User: The target is the DNA/RNA-binding protein Alba, from the TACK group: MSKANKKTEEENVAEQKEAAPSAPQKKSEPNVIYIGKKGVMAYVLSAVLQLSQSPFVVLKSRGRAISKAVDVSQVLINRFGDGKYFVKEVNLGTETLQAPDGTSRNVSTIDIVVSKKA

The starting design is a 67-residue minibinder: GEEEDEEEEYEKVREIFEEVAEKYGYSPEEVERALRAFQSEGLDYEELRRLSEEQRFALFMYFVEQA

Computed backbone of the complex, before any changes:
Amino acid sequence: MSKANKKTEEENVAEQKEAAPSAPQKKSEPNVIYIGKKGVMAYVLSAVLQLSQSPFVVLKSRGRAISKAVDVSQVLINRFGDGKYFVKEVNLGTETLQAPDGTSRNVSTIDIVVSKKA
Amino acid sequence: GEEEDEEEEYEKVREIFEEVAEKYGYSPEEVERALRAFQSEGLDYEELRRLSEEQRFALFMYFVEQA
Repeated sequence: MSKANKKTEEENVAEQKEAAPSAPQKKSEPNVIYIGKKGVMAYVLSAVLQLSQSPFVVLKSRGRAISKAVDVSQVLINRFGDGKYFVKEVNLGTETLQAPDGTSRNVSTIDIVVSKKA
Repeated sequence: GEEEDEEEEYEKVREIFEEVAEKYGYSPEEVERALRAFQSEGLDYEELRRLSEEQRFALFMYFVEQA
């Protein structure tokens, strides 16, 4: 009964395994938001809520999501910060990704640290 | 069934946007635009509910200006 086999099963169709294995979520650090396929405002709201409880938030993204992470940071600061948020740090890097078929690719990465003033 | 949760959630979002619009003098058409943008961005009610009044206004304005 508790097996939430409800529906939110994995998006991938190969659903049979339920629980997806549980879609291994990378929810690792409390102040980190990984920028993915959702719209900009979904990430902005997550960041606003994180900043209500913490002095900073890190927006992490890679590849084509980098432009979205920049947009998230600027909407967060300009529309929700009321002069209290600023970009404290930007770190650029490269990550090697391995696909299940064994191929690998290098992708650019960015971490944007948005902090509260004071 | 259990689809009631989705309709109930939608109506709660509408109530929030209507309150913002009434307080700041925005039209029902602007409320509908904001609702459509909210849904298209994949936001959910629980995140909206946790925002302050000022943050809800900022969100509403962002969606109204997206037109």

How does it sit?

Reply: All structures and binding effects here are computed predictions, not laboratory measurements. The binder's L43, L51, L59, Y62 and F63 cover a hydrophobic patch around the target's M41 and L45. Binder E41 hydrogen-bonds to the backbone of target V40 and M41, and binder E65 forms a salt bridge with target R79. In each round, mutated positions are the binder's and the residues they touch are the target's. Comparisons are with the parent, the best design so far.

User: Suppose we have L to Y at position 43, L to R at 51 and L to N at 59. These leucines share L45 and also reach M41, A42, L49 and F80. Would the binder be poorer?

Reply: Yes, it is predicted to be poorer, with no reliable pose. More polar side chains probably suit this greasy patch badly.

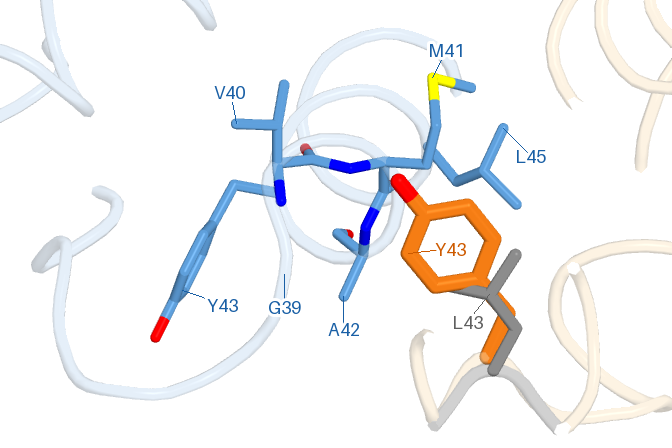
L43Y overlaid on the earlier pose near target M41, A42 and L45, with the old side chain gray, the new orange and target residues blue. Here and below, any dashes link polar atoms that lie close in one sampled model; the text goes by what most predictions agree on, which may be fewer bonds.

User: Take Q to V at position 55, L to I at 59 and M to Y at 61. Q55 touches V48, L59 touches M41, L45 and F80, and M61 grazes R79. Enhancing or reducing for affinity?

Reply: Expected to be reducing, and the placement is uncertain. Valine and isoleucine branch near the backbone, which may strain helix 4.

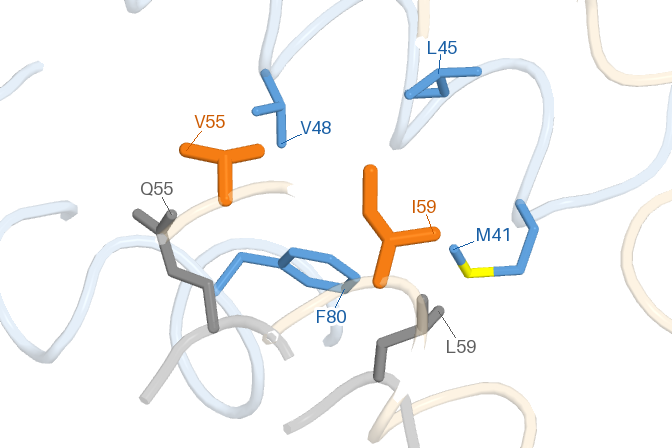
L59I and Q55V near target M41, L45, V48 and F80.

User: How is the favourability of binding affected by L to R at position 51, Q to L at 55 and E to Q at 65? The originals contact L45 and L49, V48, and R79 respectively.

Reply: It is predicted to be about the same, but in a different pose. R51 meets M41, L55 meets L45, and Q65 hydrogen-bonds to the V32 backbone, perhaps offsetting the lost contacts.

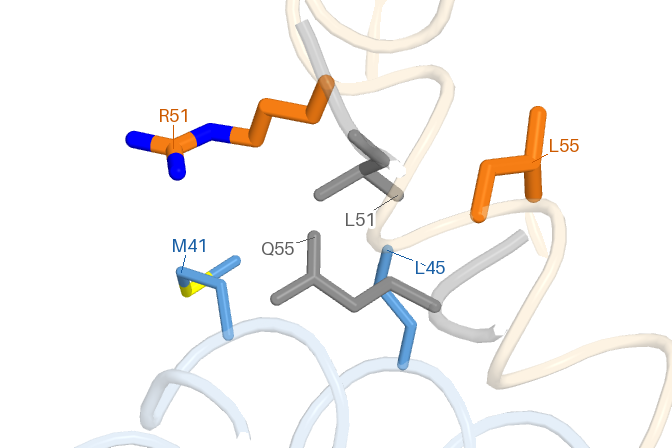
L51R and Q55L near target M41 and L45, with the old binder overlaid on the new pose.

User: Judge M to Q at position 61, beside R79, with Y to V at 62, which covers M41, V75 and R79. Does binding drop?

Reply: No, predicted binding holds steady. V62 keeps M41 and R79 but loses V75, and Q61 has no lasting contact. Binder L43 and L59 also lose M41, so the contacts hardly explain the tolerance.

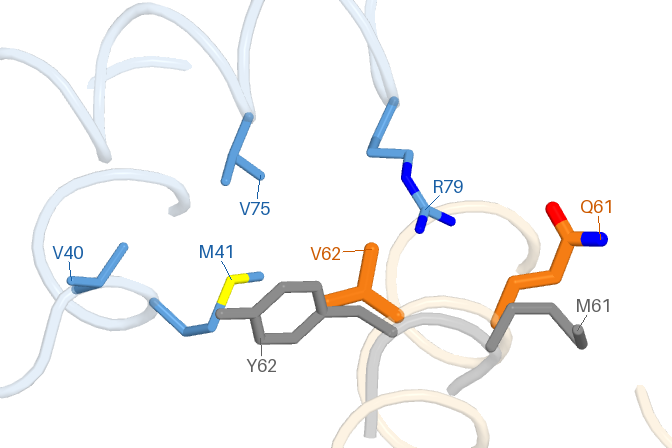
Y62V and M61Q near target V40, M41, V75 and R79.

User: Suppose we have E to A at position 30, off the interface, and L to I at 43, on M41, A42 and L45. A poorer binder?

Reply: No, it is predicted to be far better, and becomes the parent. I43 keeps the same partners and A30 has none. Binder E41 gains a backbone-to-backbone hydrogen bond with G39, and binder E47 packs against S46. Isoleucine may seat the loop better, or alanine may steady helix 2; their effects cannot be separated.

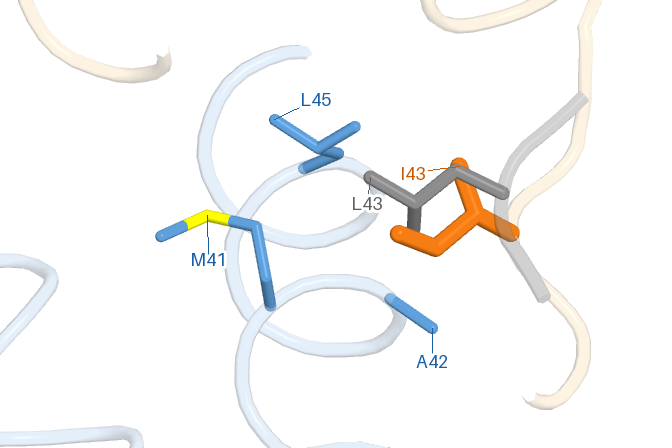
L43I beside target M41, A42 and L45.

User: Is E to V at position 47, with M to K at 61, enhancing or reducing? E47 hydrogen-bonds to S46 and touches L49, while M61 is now free.

Reply: Expected to be neither. K61 stays free and V47 rests on L45, apparently an even trade of polar for hydrophobic contact.

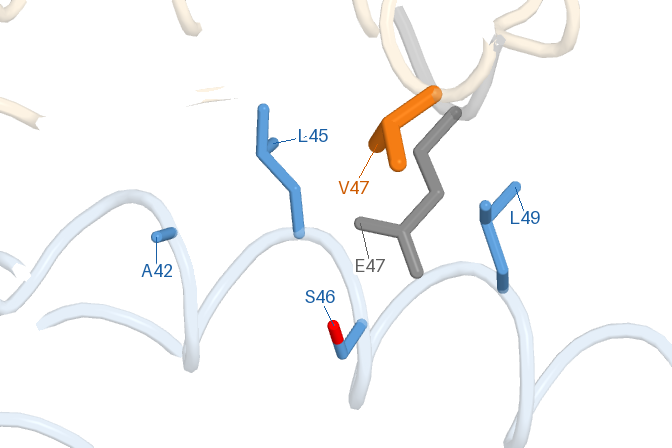
E47V near target A42, L45, S46 and L49.

User: How does binding respond to I to W at position 43 and E to Y at 65? I43 sits on M41, A42 and L45, and E65 pairs with R79.

Reply: Its predicted favourability falls sharply, leaving no dependable pose. Tryptophan may crowd the patch, and tyrosine cannot form the salt bridge.

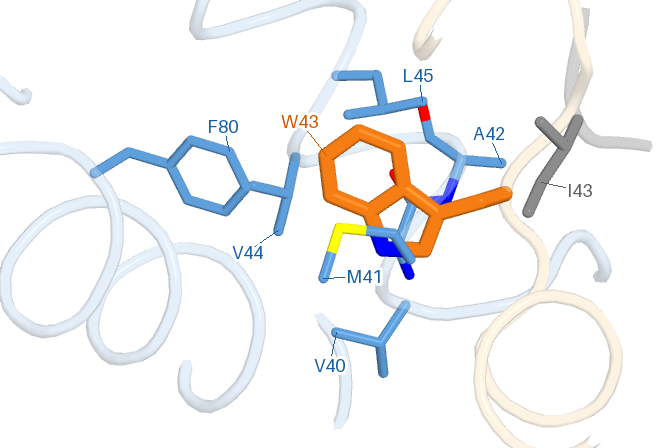
I43W overlaid on the earlier pose near target M41, A42 and L45.

User: Judge G to N at position 42, E to R at 47 and F to L at 63. G42 brushes K38 and A42, E47 contacts S46 and L49, and F63 touches M41. Does binding drop?

Reply: Yes, steeply in the prediction. N42 and L63 lose contact, and the backbone bond to G39 goes. R47 keeps the S46 bond but approaches the positive K38, so repulsion may contribute.

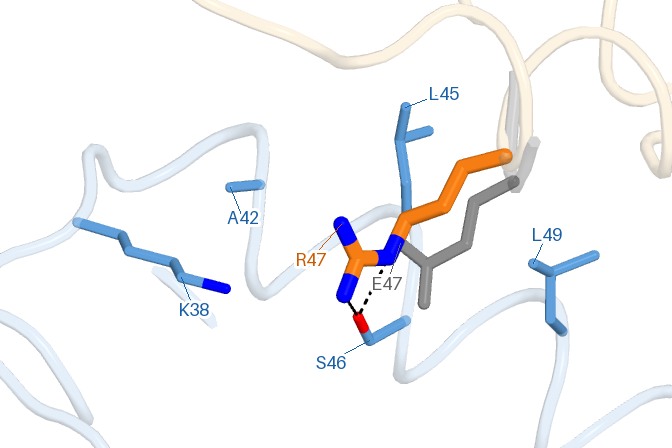
E47R near target K38, L45, S46 and L49.

User: Suppose we have I to N at position 43, on M41, A42 and L45, and Y to P at 62, on M41, V75 and R79. A poorer binder?

Reply: Yes, far poorer as modelled, with no settled placement. Asparagine removes hydrophobic cover, and proline probably disrupts helix 4.

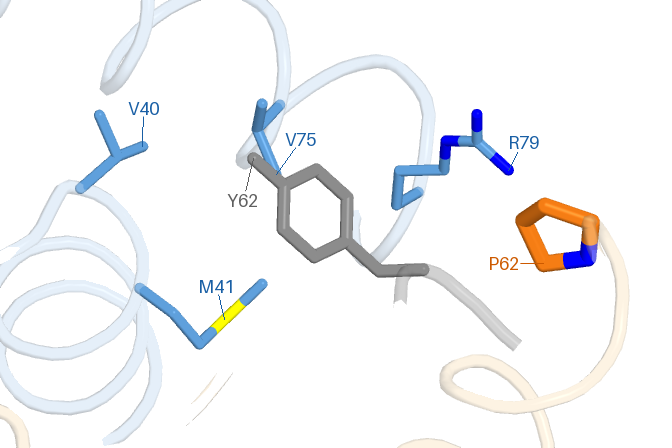
Y62P overlaid on the earlier pose near target M41, V75 and R79.

User: Take E to L at position 4, E to V at 47 and Q to N at 66. Only E47 has partners, S46 and L49. Enhancing or reducing?

Reply: Expected to be neither. L4 is free, N66 grazes R79, and V47 packs against L45 and L49. The S46 bond again looks replaceable.

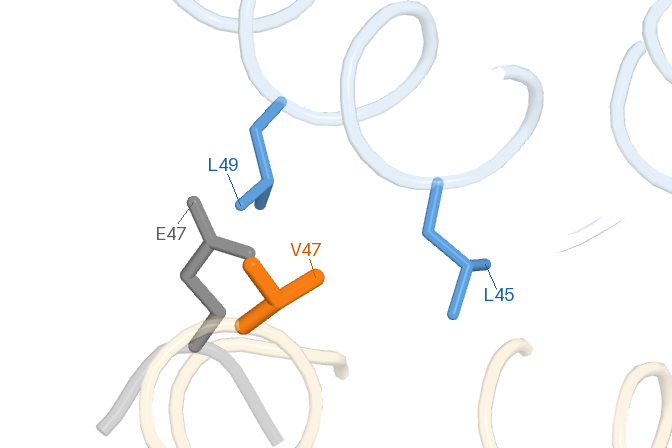
E47V near target L45 and L49, with the old binder overlaid on the new pose.

User: How is binding affected by Y to M at position 62 and E to Y at 65? Both originals contact R79, and Y62 also covers M41 and V75.

Reply: Computed favourability goes far down, and the pose is unresolved. Valine at 62 is tolerated, so suspicion leans toward the tyrosine at 65.

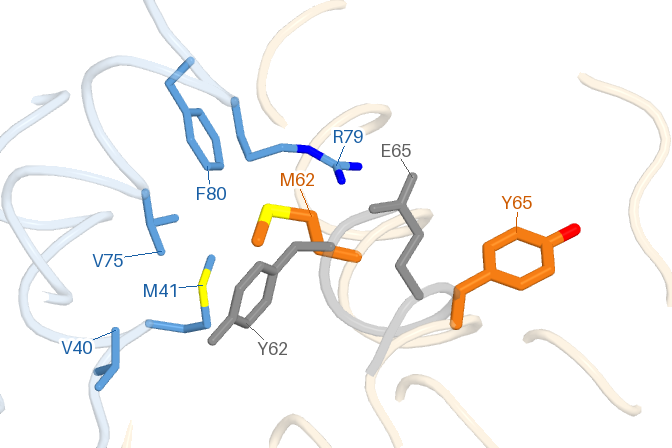
Y62M and E65Y near target M41, V75, R79 and F80.

User: Judge E to H at position 47, A to W at 58 and E to Y at 65. The originals touch S46 and L49, F80, and R79 respectively. Does binding drop?

Reply: Yes, a large drop is predicted, without a trustworthy pose. W58 may crowd F80. Tyrosine at 65 recurs in these losses, though never alone.

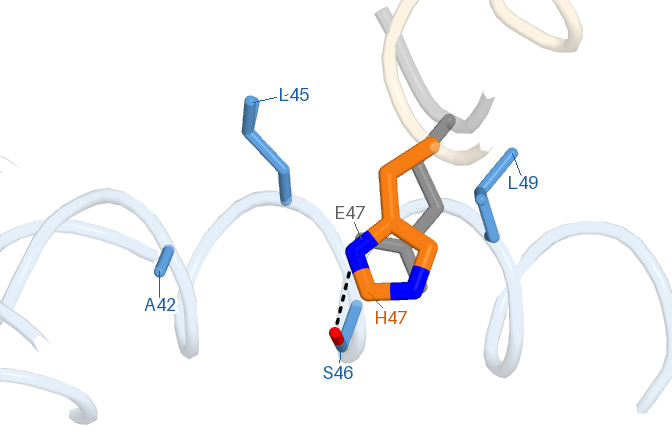
E47H near target A42, L45, S46 and L49.

User: Suppose we have E to Q at position 41, E to V at 47 and A to E at 58. E41 contacts G39, E47 contacts S46 and L49, and A58 touches F80. A poorer binder?

Reply: No, a better one is predicted, and all three mutations carry forward. Q41 keeps G39, packs against M41 and hydrogen-bonds to the V40 and M41 backbone. V47 covers L45 and L49, and E58 keeps F80 while adding a salt bridge with R79. Since V47 looks neutral in earlier rounds, the gain probably comes from 41, 58 or both.

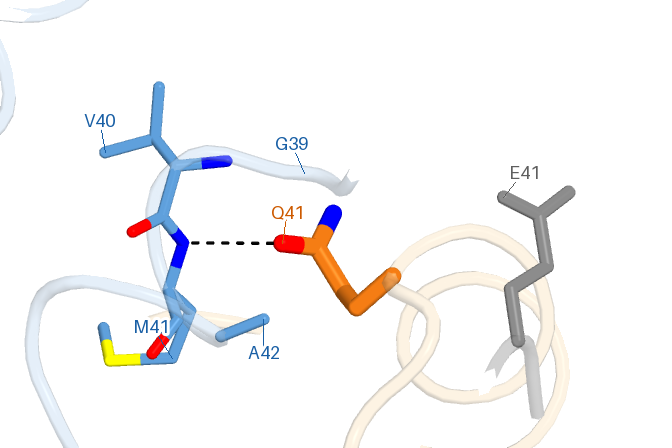
E41Q near target G39, V40 and M41, with the old binder overlaid on the new pose.

User: Take E to D at position 3, Q to M at 55 and L to F at 59. E3 is free, Q55 now touches F80, and L59 touches M41 and L45. Enhancing or reducing?

Reply: Expected to be strongly reducing, with no clear placement. A rigid ring at 59 may not fit, though M55 could share the blame.

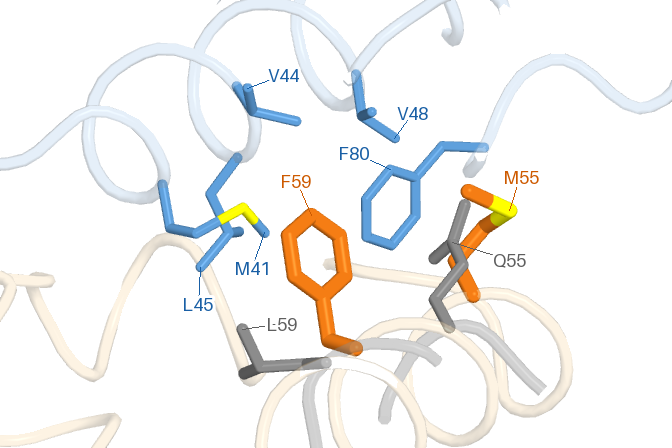
L59F and Q55M near target M41, L45, V48 and F80.

User: How is binding affected by E to L at position 3, which is free, and Q to A at 41, which grips G39, V40 and M41?

Reply: Predicted favourability goes down. L3 touches nothing, and A41 keeps only the backbone bond to G39. Losing glutamine's hydrogen bonds and packing is the likely cost.

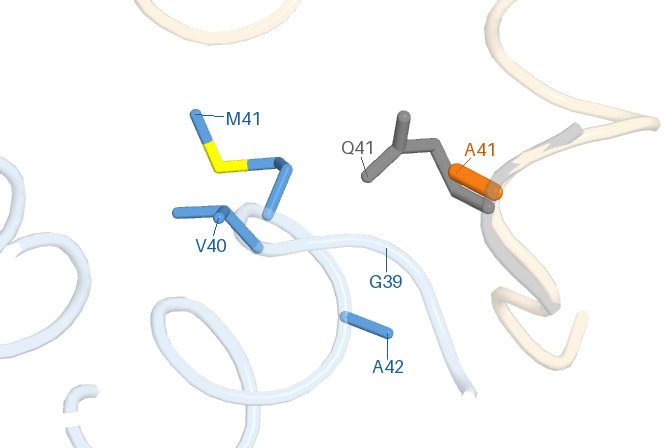
Q41A near target G39, V40 and M41.

User: Judge Q to V at position 55, on F80, with Y to W at 62, on M41, V75 and R79. Does binding drop?

Reply: Yes, heavily in the prediction. V55 keeps F80, and W62 keeps M41 and R79 but loses V75. These modest changes do little to explain it.

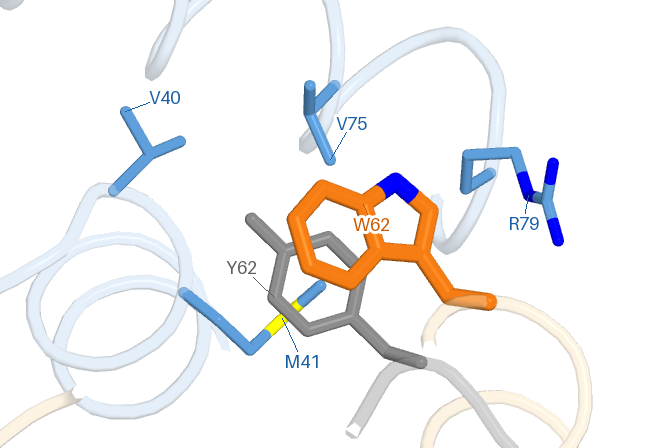
Y62W near target M41, V75 and R79.

User: Suppose we have G to S at position 1, L to A at 59 and Y to W at 62. G1 is free, L59 touches M41 and L45, and Y62 touches M41, V75 and R79. A poorer binder?

Reply: No, it is predicted to be better, and becomes the parent. S1 is free, A59 touches only L45, and W62 packs against M41 and R79. Binder L51 regains L49 and binder Q55 regains V48. Alanine may make room for tryptophan, or the previous loss may stem from V55.

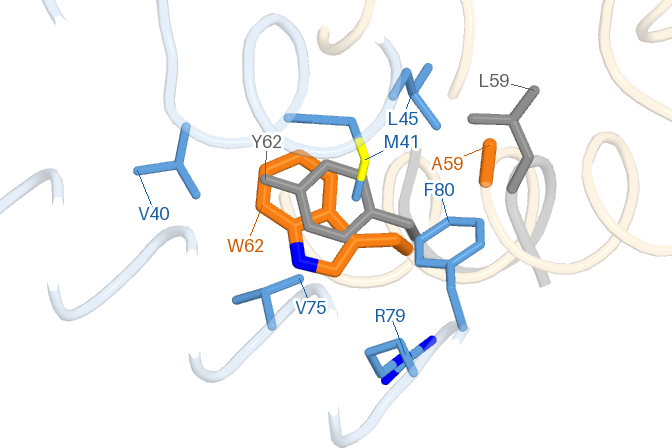
Y62W and L59A near target M41, L45, V75 and R79.

User: Is R to K at position 36, with Q to N at 66, enhancing or reducing? Neither has a stable partner.

Reply: Expected to be neither. Both stay out of contact and keep similar chemistry.

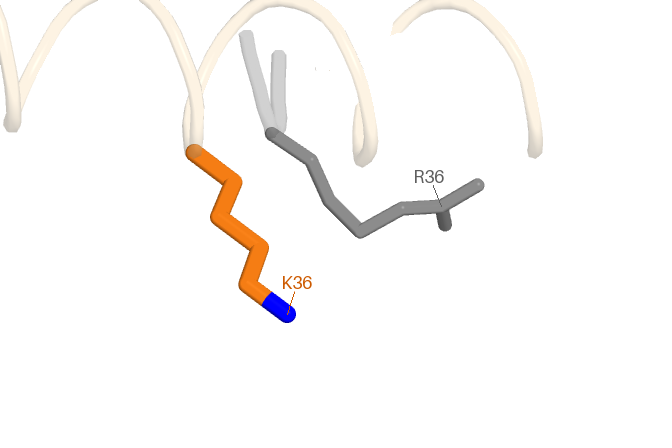
R36K, with no target residue close enough to draw.

User: How is binding affected by R to K at position 36 and S to T at 52, both without partners?

Reply: It is predicted to be essentially unaffected, probably because neither replacement engages the target.

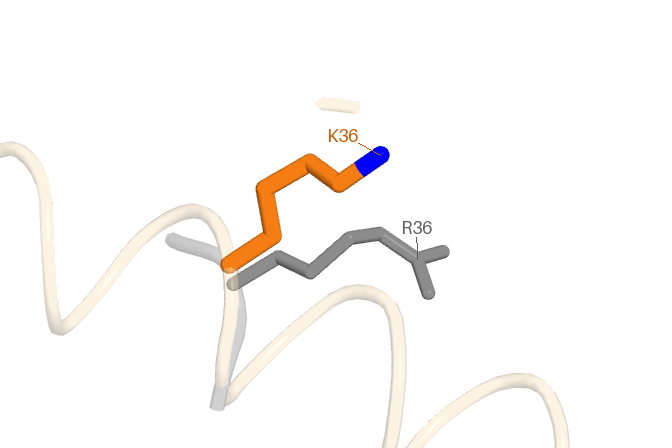
R36K, shown without target residues because none lies nearby.

User: Which design is best overall?

Reply: The one from round 17, with a confidently modelled interface and far better predicted binding than the start. It carries S1, A30, Q41, I43, V47, E58, A59 and W62: SEEEDEEEEYEKVREIFEEVAEKYGYSPEAVERALRAFQSQGIDYEVLRRLSEEQRFEAFMWFVEQA

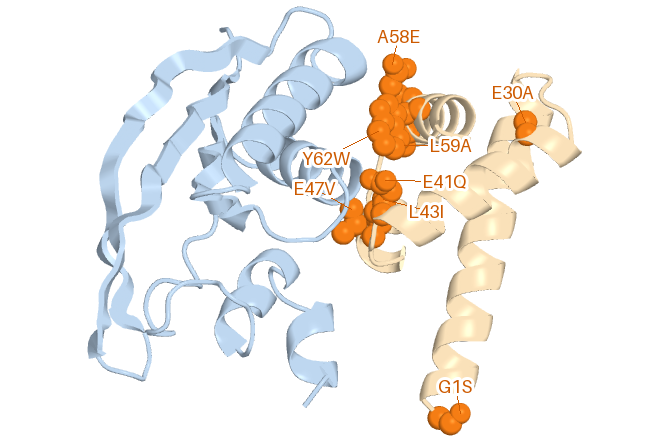
The final complex, with the target pale blue, the binder pale orange and side chains changed from the start as orange spheres.

User: What does this target want from a binder?

Reply: The predictions favor hydrophobic cover over target M41, L45 and L49, supplied by binder I43, V47, L51, F63 and the pairing of small A59 with large W62. At the edges, they favor binder Q41 bonding to the target backbone from G39 to M41, binder Q55 against target V48 and F80, and acidic side chains at 58 and 65 facing target R79.

They disfavor designs with aromatic or polar residues at binder position 43, alanine at 41, arginine at 47, valine at 55, proline at 62 or tyrosine at 65, and those with asparagine, isoleucine or phenylalanine at 59. Each appears alongside other mutations, so these warnings are inferences.